The starting design is a 74-residue minibinder with three helices, set against a helix and the following loop of 2-C-methyl-D-erythritol 2,4-cyclodiphosphate synthase from Gammaproteobacteria. None of these binders was made or tested, so all structures and outcomes are predictions.

Target: MIRIGHGYDCHRLIDGDRLILGGVEIPFHKKFQAHSDGDVVLHAVIDALLGAAGLGDIGKYFPDNDPRYENASSMGLLSATYQMLKKKKLKVINLDITIIAETPKLAAHKLAMQVNIAHALQMDIQFVNVKAKTNEGMDAIGEGEGIAVHAVVLLCIPIATEFS

Starting design: QTLEELIEELERLFRELDEKYGEGFSLEEIIELLLNADDGDEEEIAEAAEITLDILRRIRKEREEEEEEEEEEQ

The binder's third helix runs along the target helix from A108 to H119. Its second helix meets target L111, I125 and Q126, while binder F14 and F25 rest on target V115. Each candidate edits the working design, the best so far, and replaces it only by coming out ahead.

## Candidate 1

Binder I30 rests against target L111 and I125, and binder I55 against target V115 and N116. What do I30T and I55V do?

The modelled interface improves, and both edits are kept. T30 retains target I125, V55 adds target A112, and the backbone of binder S26 gains a hydrogen bond to target D124. Smaller side chains may let the binder settle closer, though neither edit can be credited alone.

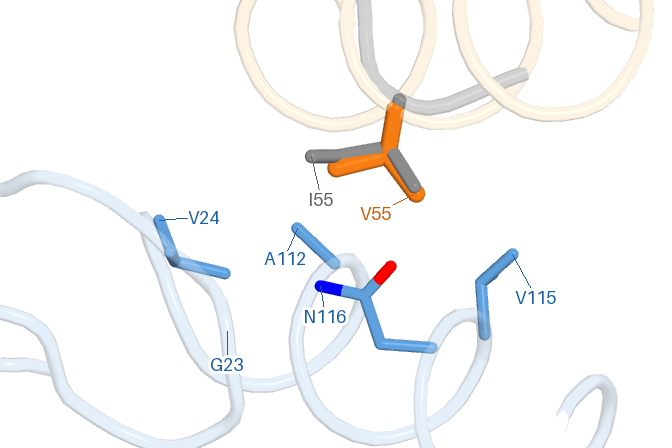
I55V near target A112, V115 and N116, with the old side chain gray, the new one orange and target residues blue. In every panel, a dashed line is a polar contact in that particular model; the text goes by what most predictions agree on, which may be fewer bonds.

## Candidate 2

How do I51V and R63I fare, given that I51 covers target A108 and H109 while R63 only grazes target H119?

The candidate underperforms in silico. I63 meets target H119, but binder E62 loses its hydrogen bond there, and V51 makes only faint contacts. Valine may be too short to fill the space at position 51.

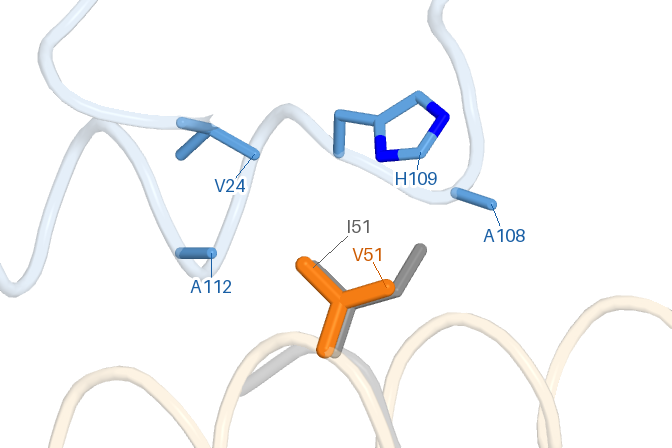
I51V beside target V24, A108, H109 and A112.

## Candidate 3

Neither binder E32, in the second helix, nor D38, in the loop after it, contacts the target steadily. What follows from E32Q and D38F?

Predicted binding is improved, and both edits join the working design. F38 lies against target A107 and A108, binder L56 gains contact with target V115, and Q32 still has no steady partner. The likeliest explanation is that the ring buries the two alanines' nonpolar surface, although F38 is not isolated here.

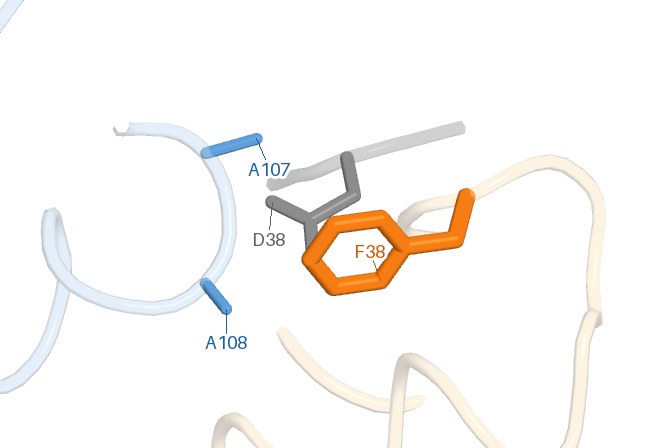
D38F beside target A107 and A108.

## Candidate 4

In the binder's third helix, A48 sits on target A108 and I59 on target H119. What happens with A48G and I59F?

The modelled interface deteriorates sharply. G48 hardly reaches target A108. F59 adds target V115, but binder F14, E23 and S26 lose contacts. Glycine removes a packing methyl group and may loosen the helix, while the bulky ring may displace its neighbours.

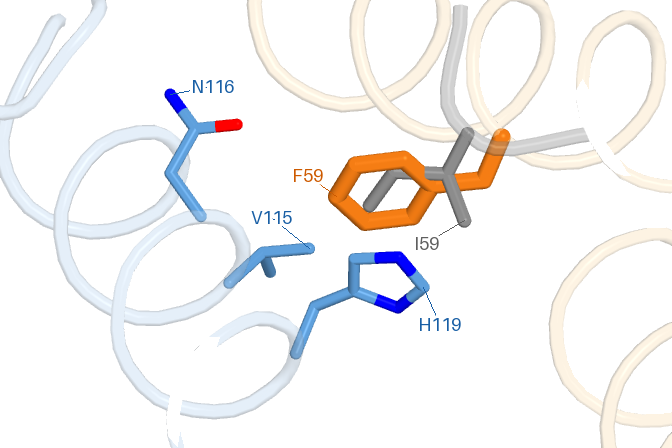
I59F near target V115, N116 and H119.

## Candidate 5

A48G, facing target A108, now comes with L56I, at a leucine touching target V115. Where does this pair land?

It comes out far behind in the prediction. Both contacts fade, binder S26 loses its hydrogen bonds, and binder E29 sits near the like-charged target D124. Both new residues suit helices less well than the old ones, which may compound the lost packing.

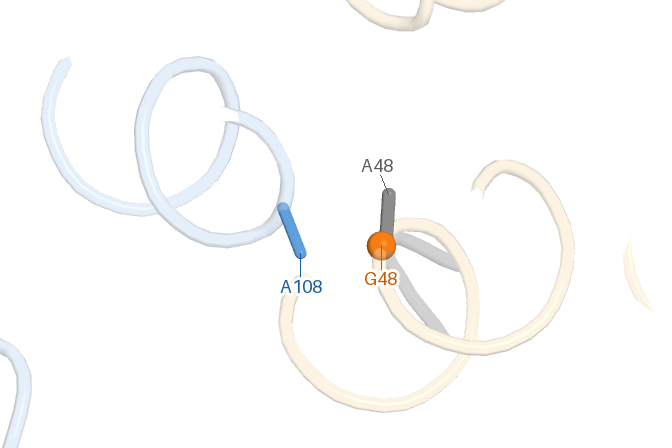
A48G opposite target A108.

## Candidate 6

Binder E29 brushes target Q126, and binder E47 leans on target A108. What is the effect of E29F with E47T?

Predicted binding is essentially unchanged, so neither edit is kept. F29 settles against target Q126, while T47 nearly loses target A108. The gain and loss may cancel, or both may matter little.

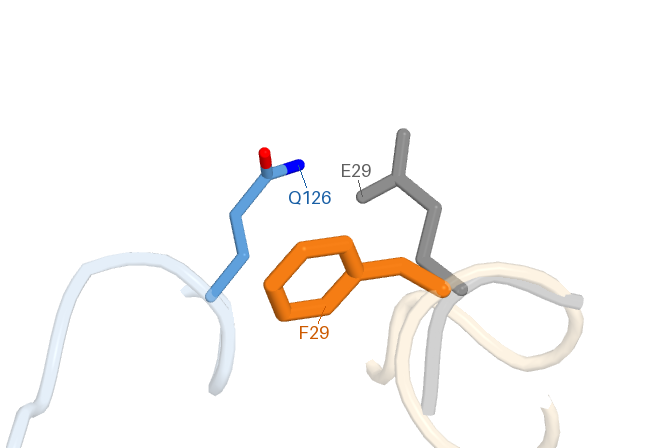
E29F beside target Q126.

## Candidate 7

F25, in the binder's first loop, contacts target V115 and I125, and binder L34 contacts target L111. What comes of F25Q and L34I?

This candidate is less likely to bind, by the model. I34 holds its contact, but Q25 only skims target M123, D124 and I125, and binder E62 loses its bond to target H119. A polar amide is probably a poor substitute for a ring on this hydrophobic patch.

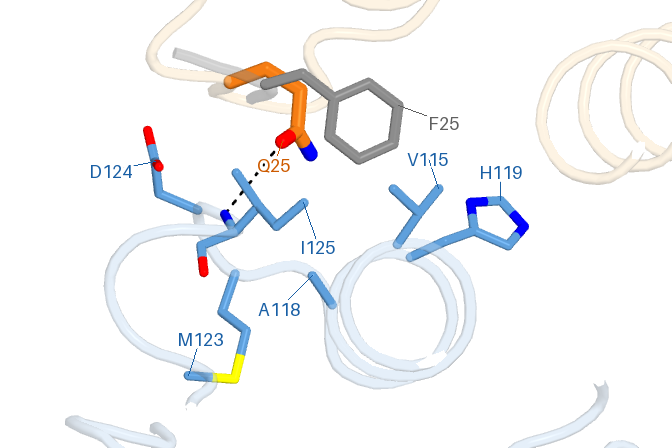
F25Q among target V115, A118, H119, M123, D124 and I125.

## Candidate 8

Binder E29 lightly touches target Q126, and binder E44 forms a salt bridge with target K105. How do E29I and E44W compare?

They underperform in silico. I29 meets target Q126 and W44 meets target A108, but the salt bridge is gone, as is binder L56's contact with target V115. The added nonpolar surface apparently fails to repay those losses.

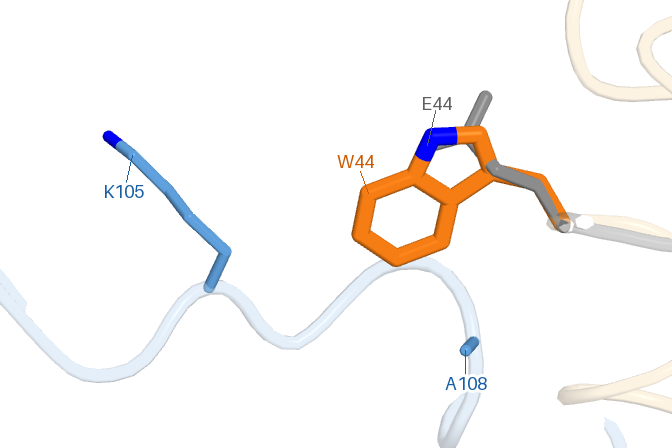
E44W near target K105 and A108.

## Candidate 9

With binder F38 on target A107 and A108, and binder I59 on target H119, what do F38M and I59F bring?

Predicted binding is greatly reduced. M38 merely brushes target A107. F59 spreads across target V115, N116 and H119, yet binder F14, E23 and S26 lose contacts, as in candidate 4. The repetition suggests that a ring at position 59 disturbs the fit, and losing the ring at 38 may add to the cost.

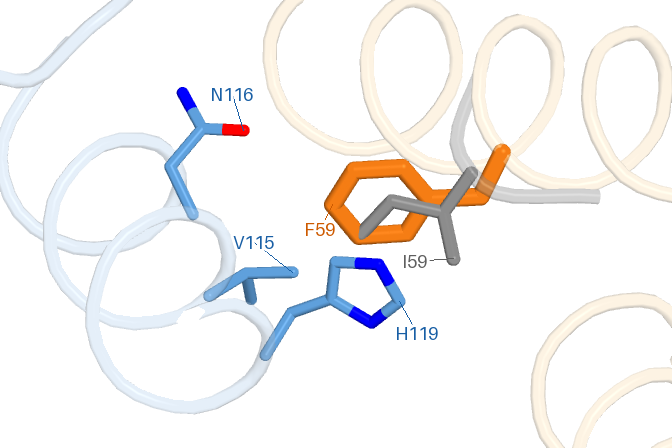
I59F alongside target V115, N116 and H119.

## Candidate 10

A48V alters the binder's contact with target A108, and I59D its contact with target H119. How does the model respond?

The candidate falls far behind in the prediction. It has no reliable bound arrangement, so contacts cannot explain the result. Valine may crowd a close approach, and aspartate may be costly to bury where isoleucine sat.

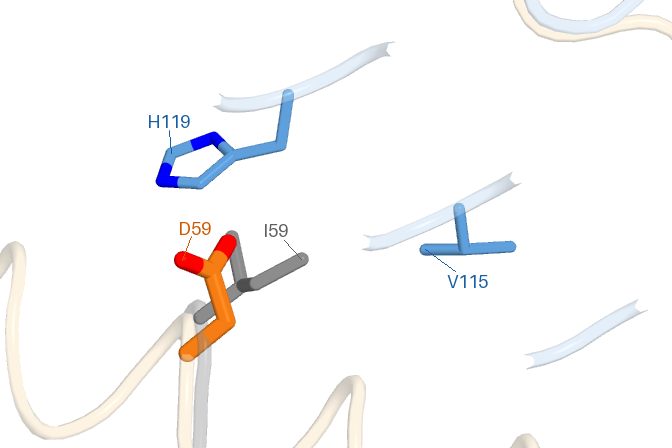
I59D laid onto the working design's pose, near target V115 and H119.

## Candidate 11

Binder I51 lies on target A108 and H109, and binder L56 on target V115. What results from I51F and L56I?

The modelled interface deteriorates markedly. F51 trades target A108 for target P27, I56 scarcely reaches target V115, and binder F14, E23 and S26 lose contacts. The ring may be too large here, while isoleucine's branching seems to deny it leucine's reach.

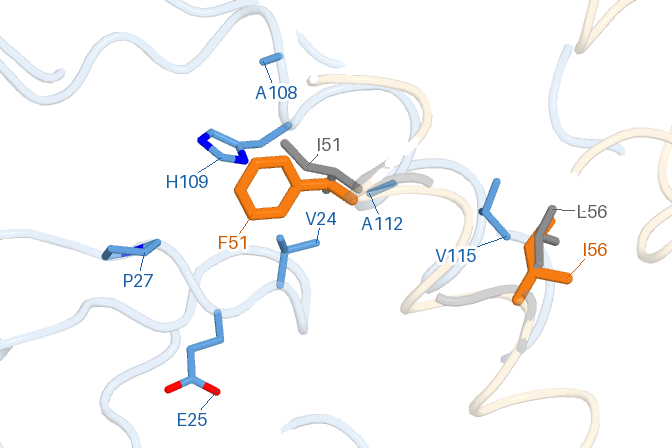
I51F and L56I with target P27, A108, H109 and V115.

## Candidate 12

What happens when F38W, over target A107 and A108, accompanies L56I, next to target V115?

The pair is far less likely to bind, by the model. W38 keeps both alanine contacts, but I56 slips from target V115, and binder F14, E23 and S26 again lose contacts. Every candidate with L56I has dropped steeply, which casts suspicion on it without clearing tryptophan.

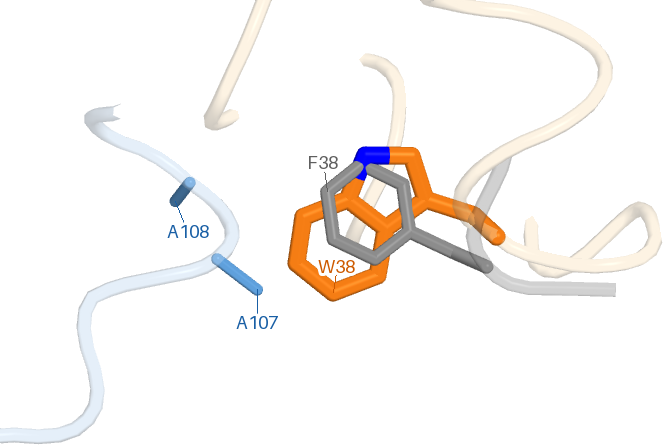
F38W beside target A107 and A108.

## Candidate 13

Binder E47 touches target A108, and binder T52 touches target L111. Where do E47V and T52L leave the design?

Predicted binding is reduced. L52 reaches target L111, A112 and V115, but V47 makes little contact, binder F14 leaves target V115, and binder S26 loses both hydrogen bonds. The larger leucine may prop the surfaces apart, gaining contacts locally at a cost elsewhere.

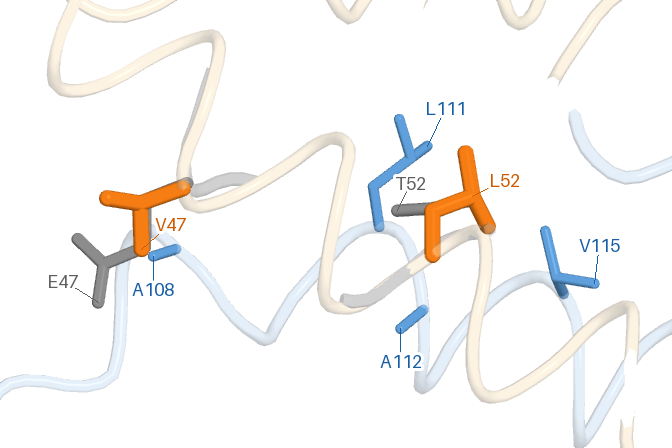
T52L and E47V with target A108, L111, A112 and V115.

## Candidate 14

Binder I51 meets target A108 and H109, while binder V55 meets target A112, V115 and N116. How do I51F and V55I perform?

They come out behind in the prediction. Both new side chains reach target V24, and I55 keeps valine's partners, but F51 gives up target A108. Extra bulk seems unhelpful where the helices run close together.

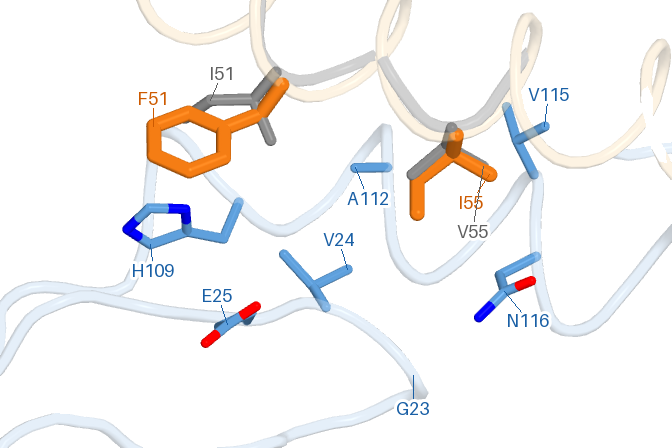
V55I and I51F with target V24, H109, A112, V115 and N116.

## Candidate 15

Binder G24 skims target M123, D124 and I125, and binder V55 nestles among target A112, V115 and N116. What do G24R and V55T do?

The candidate underperforms heavily in silico. The model cannot place it with confidence, leaving no contacts to interpret. Threonine resembles valine in shape but may bury an unpaired hydroxyl, though this pair alone cannot show which edit is responsible.

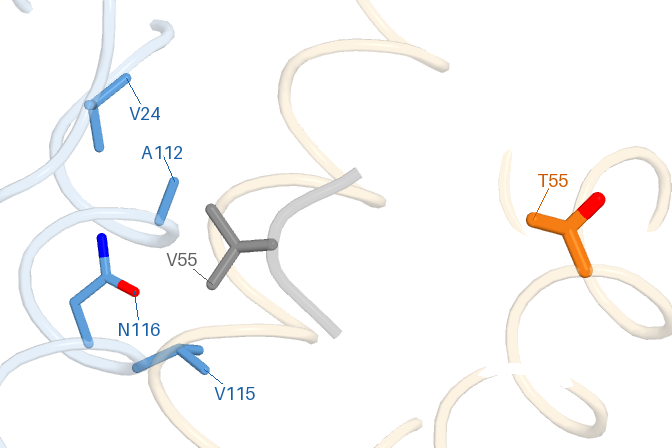
V55T laid onto the working design's pose, near target V24, A112, V115 and N116.

## Candidate 16

Binder E23 hydrogen-bonds to target H119, and binder R58 to target N116. What follows from E23S and R58H?

The modelled interface deteriorates. S23 only grazes target M123, H58 has no steady partner, and binder E62 also loses its bond to target H119. The shorter side chains probably cannot span the distance to these polar groups.

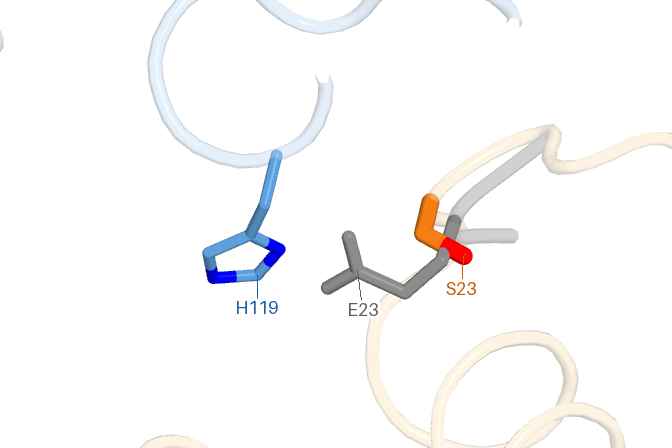
E23S near target H119.

## Candidate 17

Binder G24 lies lightly against target M123, D124 and I125, and binder S26 hydrogen-bonds to target D124 and Q126. What comes of G24R with S26Q?

The pair far outperforms the working design in silico, and both edits are kept. R24 lies along target M123 and D124 and forms a backbone-to-backbone hydrogen bond with target I125. Binder Q26 bonds to target D124 and rests against target D124, I125 and Q126. The longer side chains seem to knit the two loops together. G24R also appeared in candidate 15, so either V55T caused that drop or arginine needs glutamine nearby.

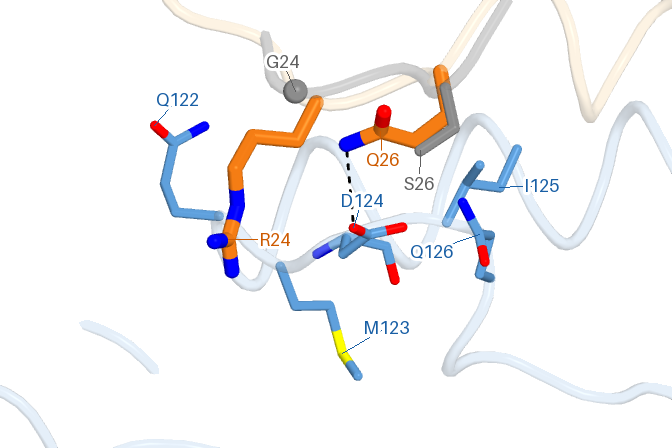
S26Q and G24R along the target loop from Q122 to Q126.

## The final design

Candidate 17 is the overall best, far ahead of the start in the prediction and with a confidently modelled interface. It carries G24R, S26Q, I30T, E32Q, D38F and I55V.

Final sequence: QTLEELIEELERLFRELDEKYGERFQLEETIQLLLNAFDGDEEEIAEAAEITLDVLRRIRKEREEEEEEEEEEQ

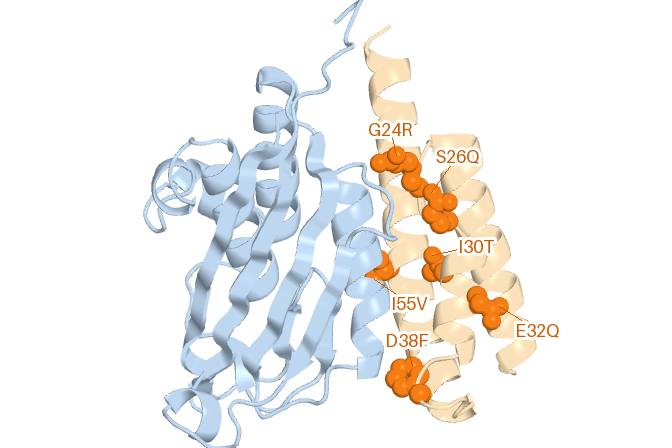
The final complex, with the target pale blue, the binder pale orange and side chains that differ from the start as orange spheres.

Because edits came in pairs, preferences at single positions are inferences. Along the target helix, the predictions favor a close-fitting, mostly nonpolar binder face of A48, I51, T52, V55, L56 and I59. Around it, they favor phenylalanine at binder positions 25 and 38, covering target V115 and I125 and target A107 and A108 respectively. They also favor long polar side chains at the edges: binder R24 and Q26 against the target loop, E23 and E62 toward target H119, and possibly E44 and R58 toward target K105 and N116.

The predictions argue against adding bulk at binder positions 51, 52 and 59, replacing A48 with glycine or valine, shortening I51, swapping L56 for isoleucine, or putting polar groups at 25, 55 and 59.